# Mutating an antibody Fv against the GOLD domain of ER vesicle protein 25

The target was the GOLD domain of endoplasmic reticulum vesicle protein 25 from Eremothecium gossypii. The site was a surface of β-strands and adjoining loops, mixing small uncharged side chains with charged ones.

Target sequence: PFCIRDFVEAGNQVVITMESDGRVGDGQVLSFYVIDSMGNEHRRKKNFAEKLNVAFTAPSSAVFDVCFENKAEAAGRSLMRNVEVNIES

Starting antibody Fv: VH: QVQLVQSGAEVKKPGASVKVSCKASGYTFKIRSMHWVRQAPGQGLEWMGRIMPSSGGYKYAPRLQDRVTMTRDTSTSTVYMELSSLRSEDTAVYYCARTSYLIPAYWGQGTTVTVSS VL: DVVMTQSPLSLPVTLGQPASISCKSSQSLLDDNDINLLNWFQQRPGQSPRRLIYWASFRDSGVPDRFSGSGSGTDFTLKISRVEAEDVGVYYCMQHLNTPYTFGQGTRLEIK

Predicted starting complex, target first:
Amino acid sequence: PFCIRDFVEAGNQVVITMESDGRVGDGQVLSFYVIDSMGNEHRRKKNFAEKLNVAFTAPSSAVFDVCFENKAEAAGRSLMRNVEVNIES
Amino acid sequence: QVQLVQSGAEVKKPGASVKVSCKASGYTFKIRSMHWVRQAPGQGLEWMGRIMPSSGGYKYAPRLQDRVTMTRDTSTSTVYMELSSLRSEDTAVYYCARTSYLIPAYWGQGTTVTVSS
Amino acid sequence: DVVMTQSPLSLPVTLGQPASISCKSSQSLLDDNDINLLNWFQQRPGQSPRRLIYWASFRDSGVPDRFSGSGSGTDFTLKISRVEAEDVGVYYCMQHLNTPYTFGQGTRLEIK
């Protein structure tokens, strides 16, 4: 998986957006998850193809890992991902 | 500072093509999508499409898909929009816009394209 | 295509008074994560558009707090609590749920 890691203070908005470089129906199978340094999972989504919009408020100060997986590689396609993670403090 | 600088105004005859450039600076060019939006005189905004500079992947508005081509040159941090088979109704200001939160957020100054006989 | 319908199309307002602009979509703009993919832009005379509000209610950095967005699904509103002279321009709603992304017709705000 590809992961972005950052420290977030309690109460700050974590905004995660992701757009693939492919098109709807091109065989992409994406998943993502957010886990903090205390082991809590905050978000998870499987089997999306084109884009992702997620926001949540950090319930505690911690290091957050935002990780993405692309299963489309088994379908013989090599696609790049453009990922934007914004943390508002 | 994010800056998007577009090429200058163009006057074209019907049936010709136009290629508008948008040079980006102040951010990592490859990681943000670029959109093109046009505005005919006295009219509202029309989304034309977007390109992802990392791969060159694109989506076009169906009304324009047979006539529009979006490309990029990563070595110069520049995106291009080319519109072929121009008609008088293509007279408009053409904007490039970089996204934030996957939505147009930082806009170029606009490029006026006039199509007249 | 998702049709975006704004009202009113012309909005004369007295300085210091509130203003309200409606935007209705032909289908729900909620995505899989219950985020409304509806945005508001301002275009001052002779200028490029400027994003004011994203996701129906989130104000962009640098946008005065007299601007607020509300609504969900198909019905959305942009409000200006106290109109100032610098607010003159055309306001557009825009959806980015489905391509082609589409804008409302615009609402021209003028000082009367």
């Amino acid at each position: 998986p590809f992961c972005i890691r950052d420290f977030v203070e309690a109460g700050n908005q974590v905004v995660i957006t992701m757009e693939s470089d492919g098109r709807v129906g091109d065989g992409q199978v994406l998943s993502f998850y957010v886990i903090d340094s205390m082991g809590n999972e905050h978000r998870r989504k499987k089997n999306f193809a084109e884009k992702l919009n997620v926001a949540f408020t950090a319930p505690s100060s911690a290091v957050f890992d935002v990780c993405f997986e692309n299963k489309a590689e088994a379908a013989g396609r090599s696609l790049m991902r453009n990922v934007e993670v914004n943390i508002e403090s | 500072q994010v800056q998007l600088v577009q090429s200058g105004a163009e006057v074209k005859k019907p049936g010709a093509s136009v290629k508008v450039s948008c040079k980006a600076s102040g951010y990592t060019f490859k990681i943000r999508s670029m959109h093109w939006v046009r505005q005919a005189p006295g009219q509202g905004l029309e989304w034309m499409g977007r390109i992802m500079p990392s791969s060159g992947g694109y989506k076009y508005a169906p009304r324009l898909q047979d006539r529009v081509t979006m490309t990029r040159d990563t070595s110069t941090s520049t995106v291009y929009m080319e519109l072929s088979s121009l008609r008088s109704e293509d007279t408009a200001v053409y904007y490039c816009a970089r996204t934030s939160y996957l939505i147009p957020a930082y806009w170029g100054q606009g490029t006026t394209v006039t199509v007249s006989s | 295509d998702v049709v975006m319908t704004q009202s009113p199309l012309s909005l004369p307002v007295t300085l210091g008074q509130p203003a309200s602009i409606s935007c209705k979509s032909s289908q729900s703009l909620l995505d899989d994560n219950d985020i409304n993919l509806l945005n508001w832009f301002q275009q001052r005379p002779g200028q490029s558009p400027r994003r004011l509000i994203y996701w129906a209610s989130f104000r962009d950095s640098g946008v005065p707090d007299r601007f607020s967005g509300s609504g969900s699904g198909t019905d959305f509103t942009l409000k200006i609590s106290r109109v100032e002279a610098e607010d003159v321009g055309v306001y557009y709603c825009m959806q980015h749920l489905n391509t082609p992304y589409t804008f409302g017709q615009g609402t021209r705000l003028e000082i009367k």

All structures and binding outcomes here were computed, and none was measured in an assay. Antibody residues carry H: or L: for the heavy or light chain, target residues have no prefix, and numbering is sequential along each chain.

In the starting model, the heavy chain formed salt bridges with E19, E50 and E84, and CDR-H3 lay across the strand bearing T17. The light chain gathered around N53. This design served as the first lead.

## H:M52K

H:M52, in CDR-H2, rested against E19, S20, D21 and N82. With lysine there, predicted binding was essentially unchanged, and the starting design remained the current lead. Lysine added a salt bridge and a backbone hydrogen bond to E19, but the bridge from H:K59 to E50 disappeared, perhaps offsetting the gain.

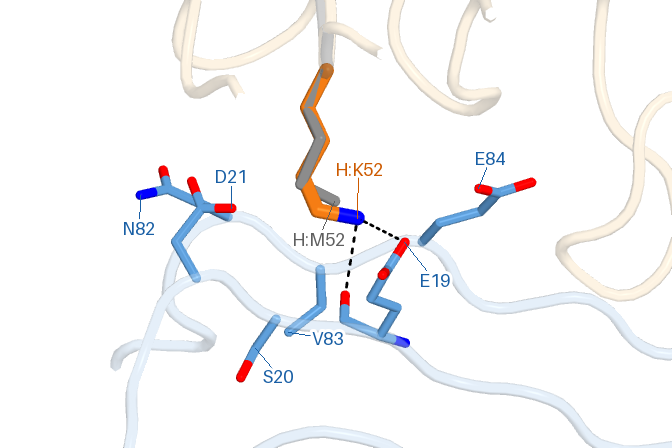
H:M52K is shown with the old binder laid onto the new pose, the old side chain gray, the new one orange, and target residues including E19, D21 and N82 blue. The close-ups each come from a single predicted structure, whose polar contacts are dashed; the discussion ignores those that don't recur across predictions.

## H:S100Q

H:S100, in CDR-H3, only grazed E84. Glutamine slightly improved predicted binding and was carried forward. It too made only marginal contact with E84, so the contacts did not explain the gain.

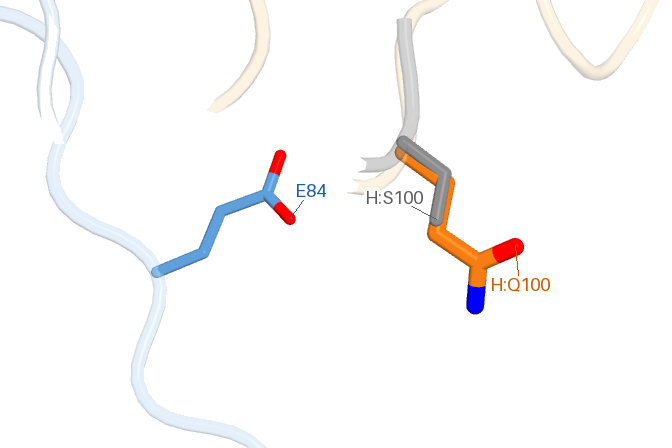
H:S100Q is shown beside E84.

## H:S55H

In CDR-H2, H:S55 lay just within reach of D21. Predicted binding was slightly weaker with histidine, which was set aside. The ring settled against D21 and M80, but the salt bridges to E84 and E50 were lost, and H:K59 came near the similarly charged R23. Accommodating the ring may have cost more than its packing returned.

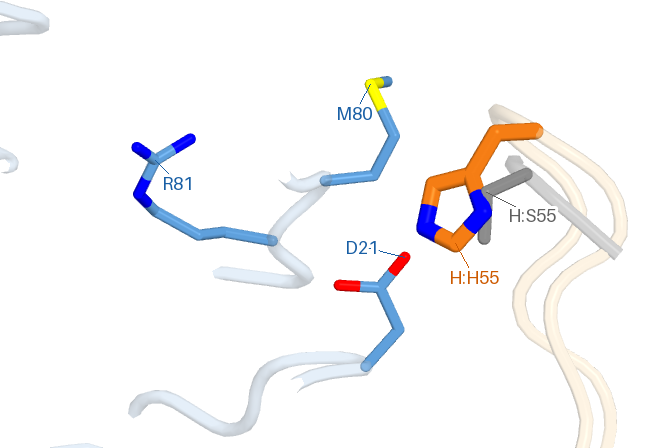
H:S55H is shown with D21, M80 and R81.

## H:Y101V

H:Y101, in CDR-H3, covered V15, T17 and N86, and hydrogen-bonded to E88 and, through its backbone, to E84. Valine was predicted to be advantageous and joined the current lead. It kept the packing against T17, while H:L102 lost contact with K51. The contacts alone did not explain the improvement, but a compact, β-branched residue may have fitted the strands more easily.

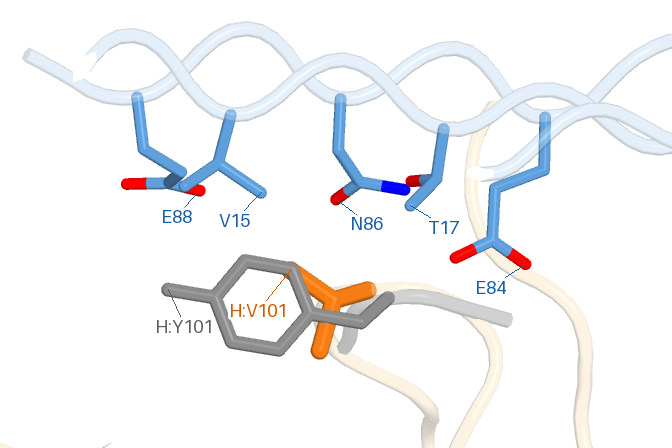
H:Y101V is shown among V15, T17, E84, N86 and E88.

## L:F58Y

L:F58, in CDR-L2, leaned on Q13 and A55. Tyrosine left predicted binding about the same and was not kept. It touched Q13 but no longer A55, and a few heavy-chain contacts appeared elsewhere. The added hydroxyl seemed to find no useful partner.

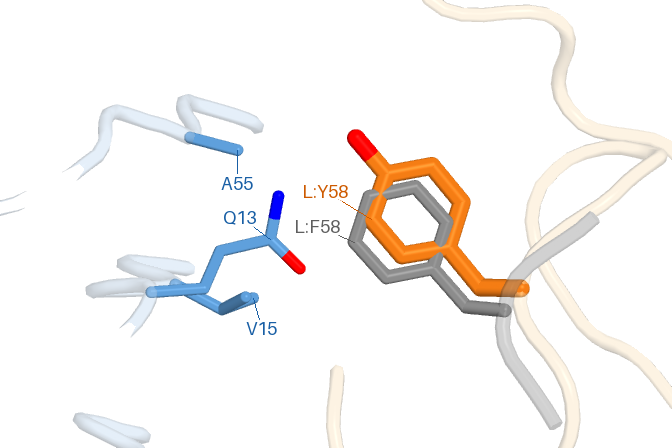
L:F58Y is shown near Q13, V15 and A55.

## H:Y58T

H:Y58, in CDR-H2, had no consistent contact with the target. Predicted binding was slightly stronger with threonine, and this variant became the current lead. Threonine also lacked a stable contact in this model, suggesting an indirect effect, possibly on loop shape.

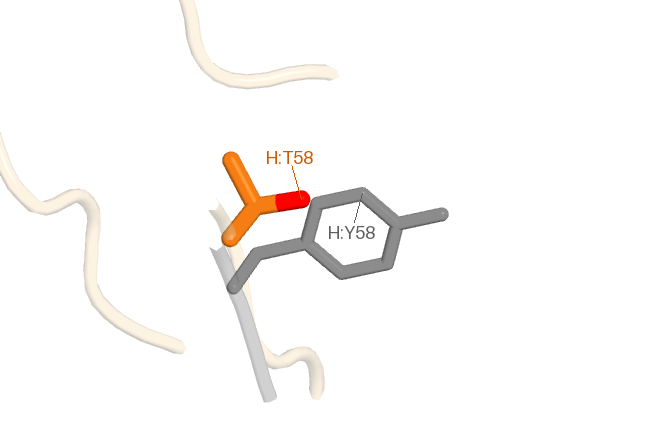
H:Y58T is shown with no target residue near enough to draw.

## L:N98E

L:N98, in CDR-L3, did not reliably reach the target. Glutamate was predicted to be tolerated, without benefit, and was not adopted. It found no lasting partner either, so its charge probably lay too far away to matter.

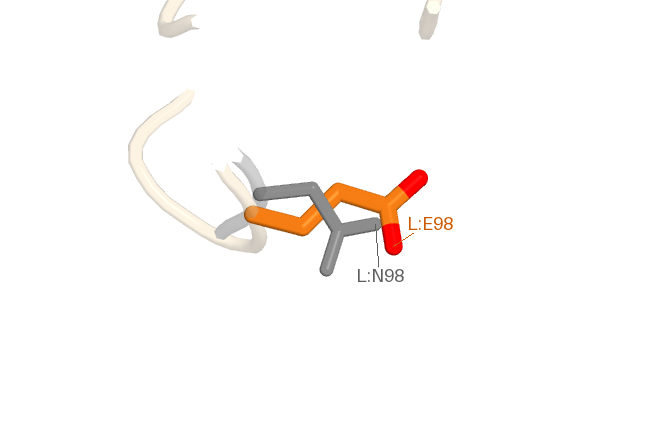
L:N98E is shown with no target residue within drawing range.

## H:L102Y

H:L102, in CDR-H3, nestled against T17, M18 and E19. Tyrosine greatly reduced predicted binding and was discarded. The variant could not be placed on the target with confidence, leaving its contacts unknown. Plausibly, the space that held leucine could not accept a longer, rigid aromatic side chain.

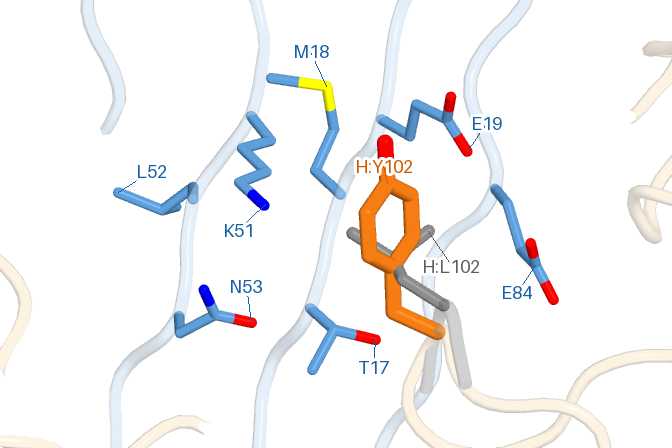
H:L102Y is shown with target residues including T17, M18, E19 and K51.

## H:R32Y

H:R32, in CDR-H1, lay along E84 and formed a salt bridge with it. Tyrosine was predicted to be damaging, so arginine stayed. The ring still touched E84 but could not pair with its charge, and the H:K59 bridge to E50 also vanished. New contacts elsewhere with E84 and E88 apparently did not compensate.

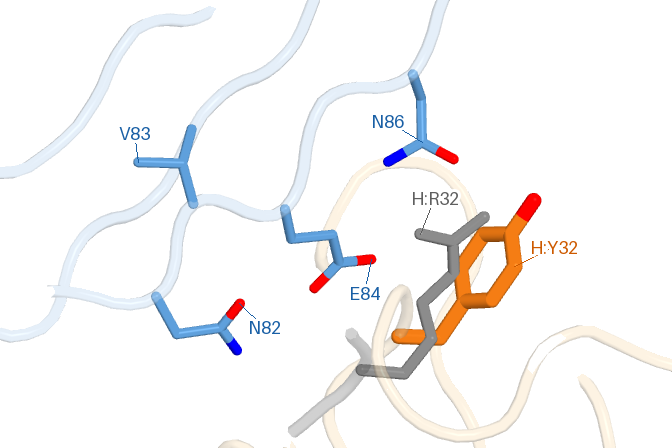
H:R32Y is shown with N82, V83, E84 and N86.

## H:V101T

In the current lead, H:V101 contacted T17 and N86, and its backbone hydrogen-bonded to E84. Predicted binding was effectively unchanged with threonine, and valine was retained. Threonine preserved the backbone bond but lost the packing. Since the two residues share a small, branched shape, size may have mattered more here than hydrophobicity.

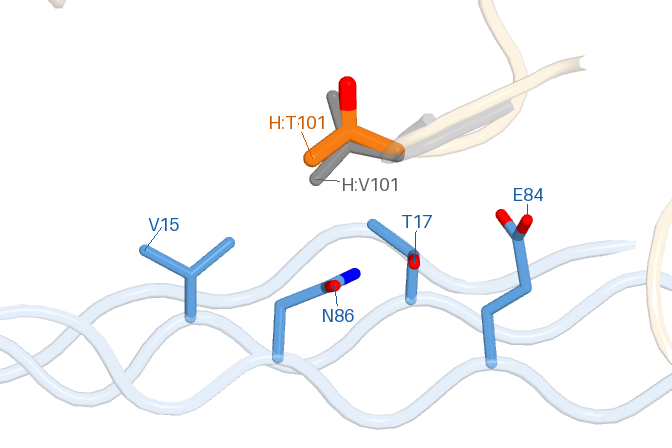
H:V101T is shown among V15, T17, E84 and N86.

## L:L37Y

L:L37, in CDR-L1, sat against N53. The tyrosine variant had weaker predicted binding and was dropped. Tyrosine kept the packing and added a hydrogen bond to N53, but L:D31 and L:N33 both lost theirs to that residue. The larger side chain probably disturbed an existing polar network.

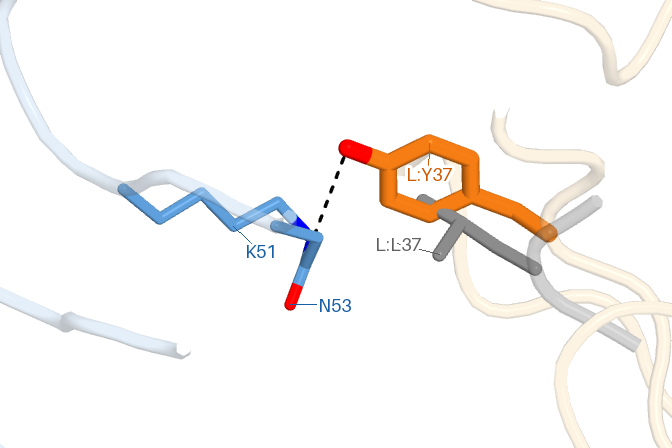
L:L37Y is shown beside K51 and N53.

## H:G57D

H:G57, in CDR-H2, made no persistent target contact. Aspartate gave slightly stronger predicted binding and entered the current lead. It rested against D21 and formed a salt bridge with R23. That pairing likely helped, though R23 now also lay near the positive H:R50 and H:K59, which may have limited the benefit.

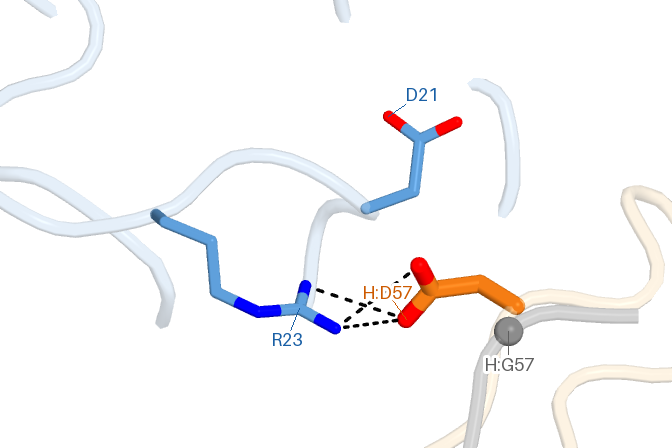
H:G57D is shown with D21 and R23.

## H:I31S + L:H96N

H:I31, in CDR-H1, brushed N82, while L:H96, in CDR-L3, hydrogen-bonded through its backbone to K51. Together, serine and asparagine improved predicted binding, and both were kept. H:S31 lightly touched R81 and N82, and L:N96 preserved the bond to K51. The backbones of H:S33 and L:L97 gained hydrogen bonds to N82 and K51, respectively. Smaller side chains may have let the loops settle, but neither mutation was tested alone, so neither could be given the credit.

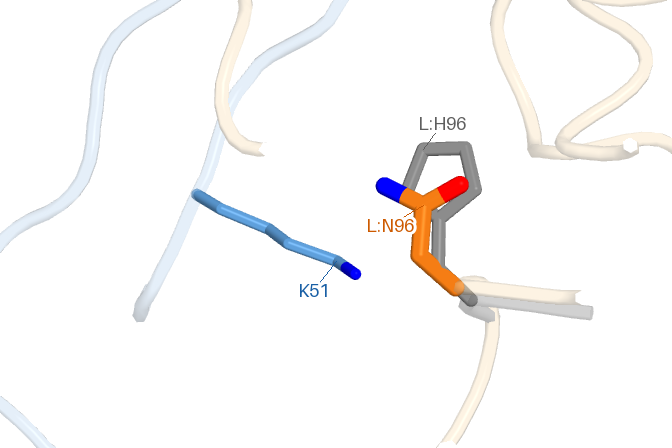
L:H96N is shown beside K51.

## H:S54H

H:S54, in CDR-H2, made glancing contact with R81. Histidine left predicted binding roughly unchanged and was not carried forward. It packed against M80, but H:R32 and H:S33 lost their hydrogen bonds to N82, in what looked like an even trade.

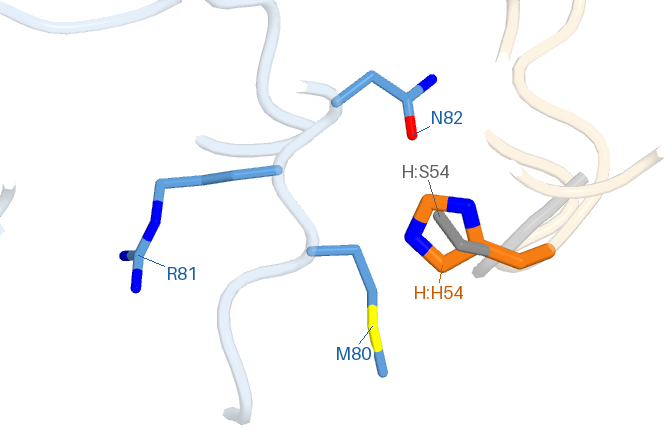
H:S54H is shown with M80, R81 and N82.

## H:Q100K

H:Q100 skimmed E84 and N86. Lysine was predicted to be slightly advantageous, and this variant became the current lead. Its contacts stayed marginal, while H:S55 engaged D21 and M80 and the CDR-H1 hydrogen bonds to N82 were lost. Lysine formed no salt bridge, but longer-range attraction to E84 and E88 may have helped.

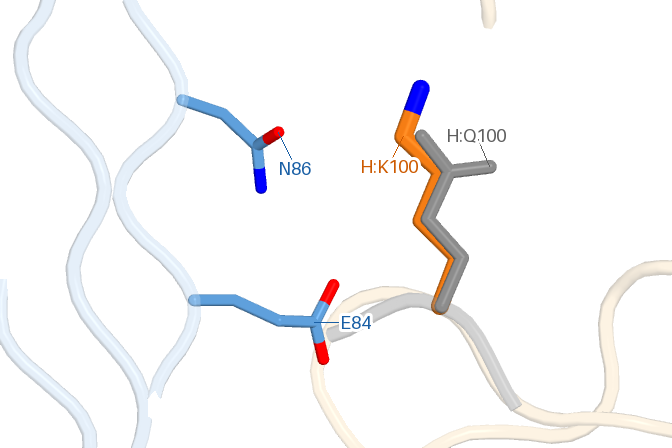
H:Q100K is shown near E84 and N86.

## H:K100N

H:K100 sat at the fringe of E84 and N86. Asparagine reduced predicted binding, so lysine remained. The new side chain hydrogen-bonded to E88, but H:R32 lost its salt bridge with E84 and engaged N86. That loss, together with the removal of a positive charge, probably outweighed the new bonds.

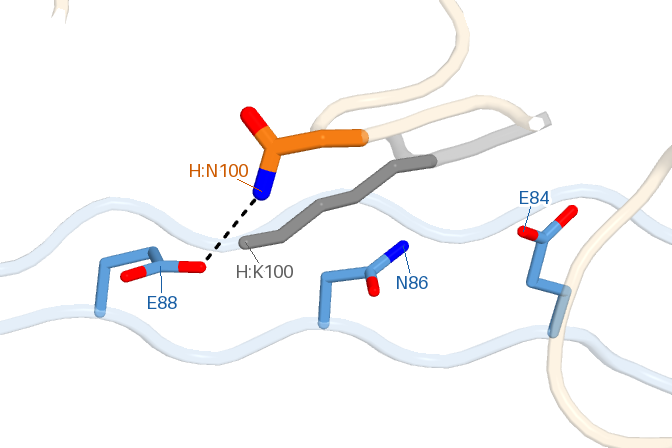
H:K100N is shown with E84, N86 and E88.

## The final design

The best design carried H:I31S + H:G57D + H:Y58T + H:S100K + H:Y101V + L:H96N. Its predicted binding was far stronger than that of the start, and its interface was modelled with confidence.

Final sequence: VH: QVQLVQSGAEVKKPGASVKVSCKASGYTFKSRSMHWVRQAPGQGLEWMGRIMPSSGDTKYAPRLQDRVTMTRDTSTSTVYMELSSLRSEDTAVYYCARTKVLIPAYWGQGTTVTVSS VL: DVVMTQSPLSLPVTLGQPASISCKSSQSLLDDNDINLLNWFQQRPGQSPRRLIYWASFRDSGVPDRFSGSGSGTDFTLKISRVEAEDVGVYYCMQNLNTPYTFGQGTRLEIK

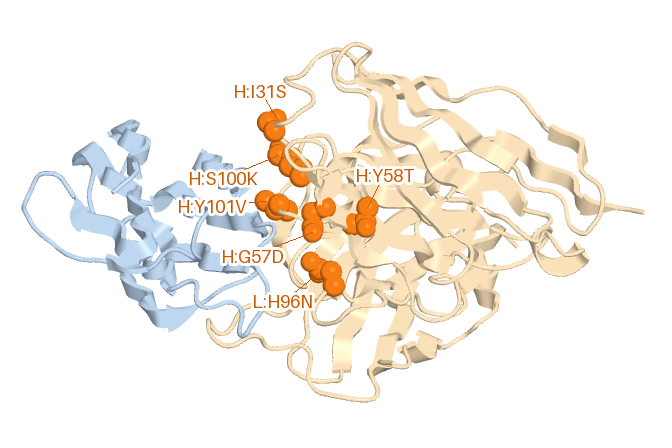
The whole final complex is shown with the target pale blue, the binder pale orange, and side chains that differ from the start as orange spheres.

## What this target wants from a binder

The predictions favored complementary charges around a closely fitted strand surface. Positive H:R32, H:R50 and H:K59 paired with E84, E19 and E50, while negative H:D57 and L:D32 paired with R23 and K45. At H:100, longer side chains fared better, and lysine best.

Over T17, the models preferred a small β-branched residue at H:101 and leucine over tyrosine at H:102. Around N53, they favored leucine at L:37, with hydrogen bonds from L:D31 and L:N33 intact. The aromatic L:W55 and L:F58 covered V15 and A55, and the CDR-L3 backbone held K51.

The predictions argued against tyrosine at H:32, H:101, H:102 and L:37, and mildly against histidine at H:55. Added contacts tended to bring no predicted benefit when they displaced an existing salt bridge or the hydrogen bonds to N53.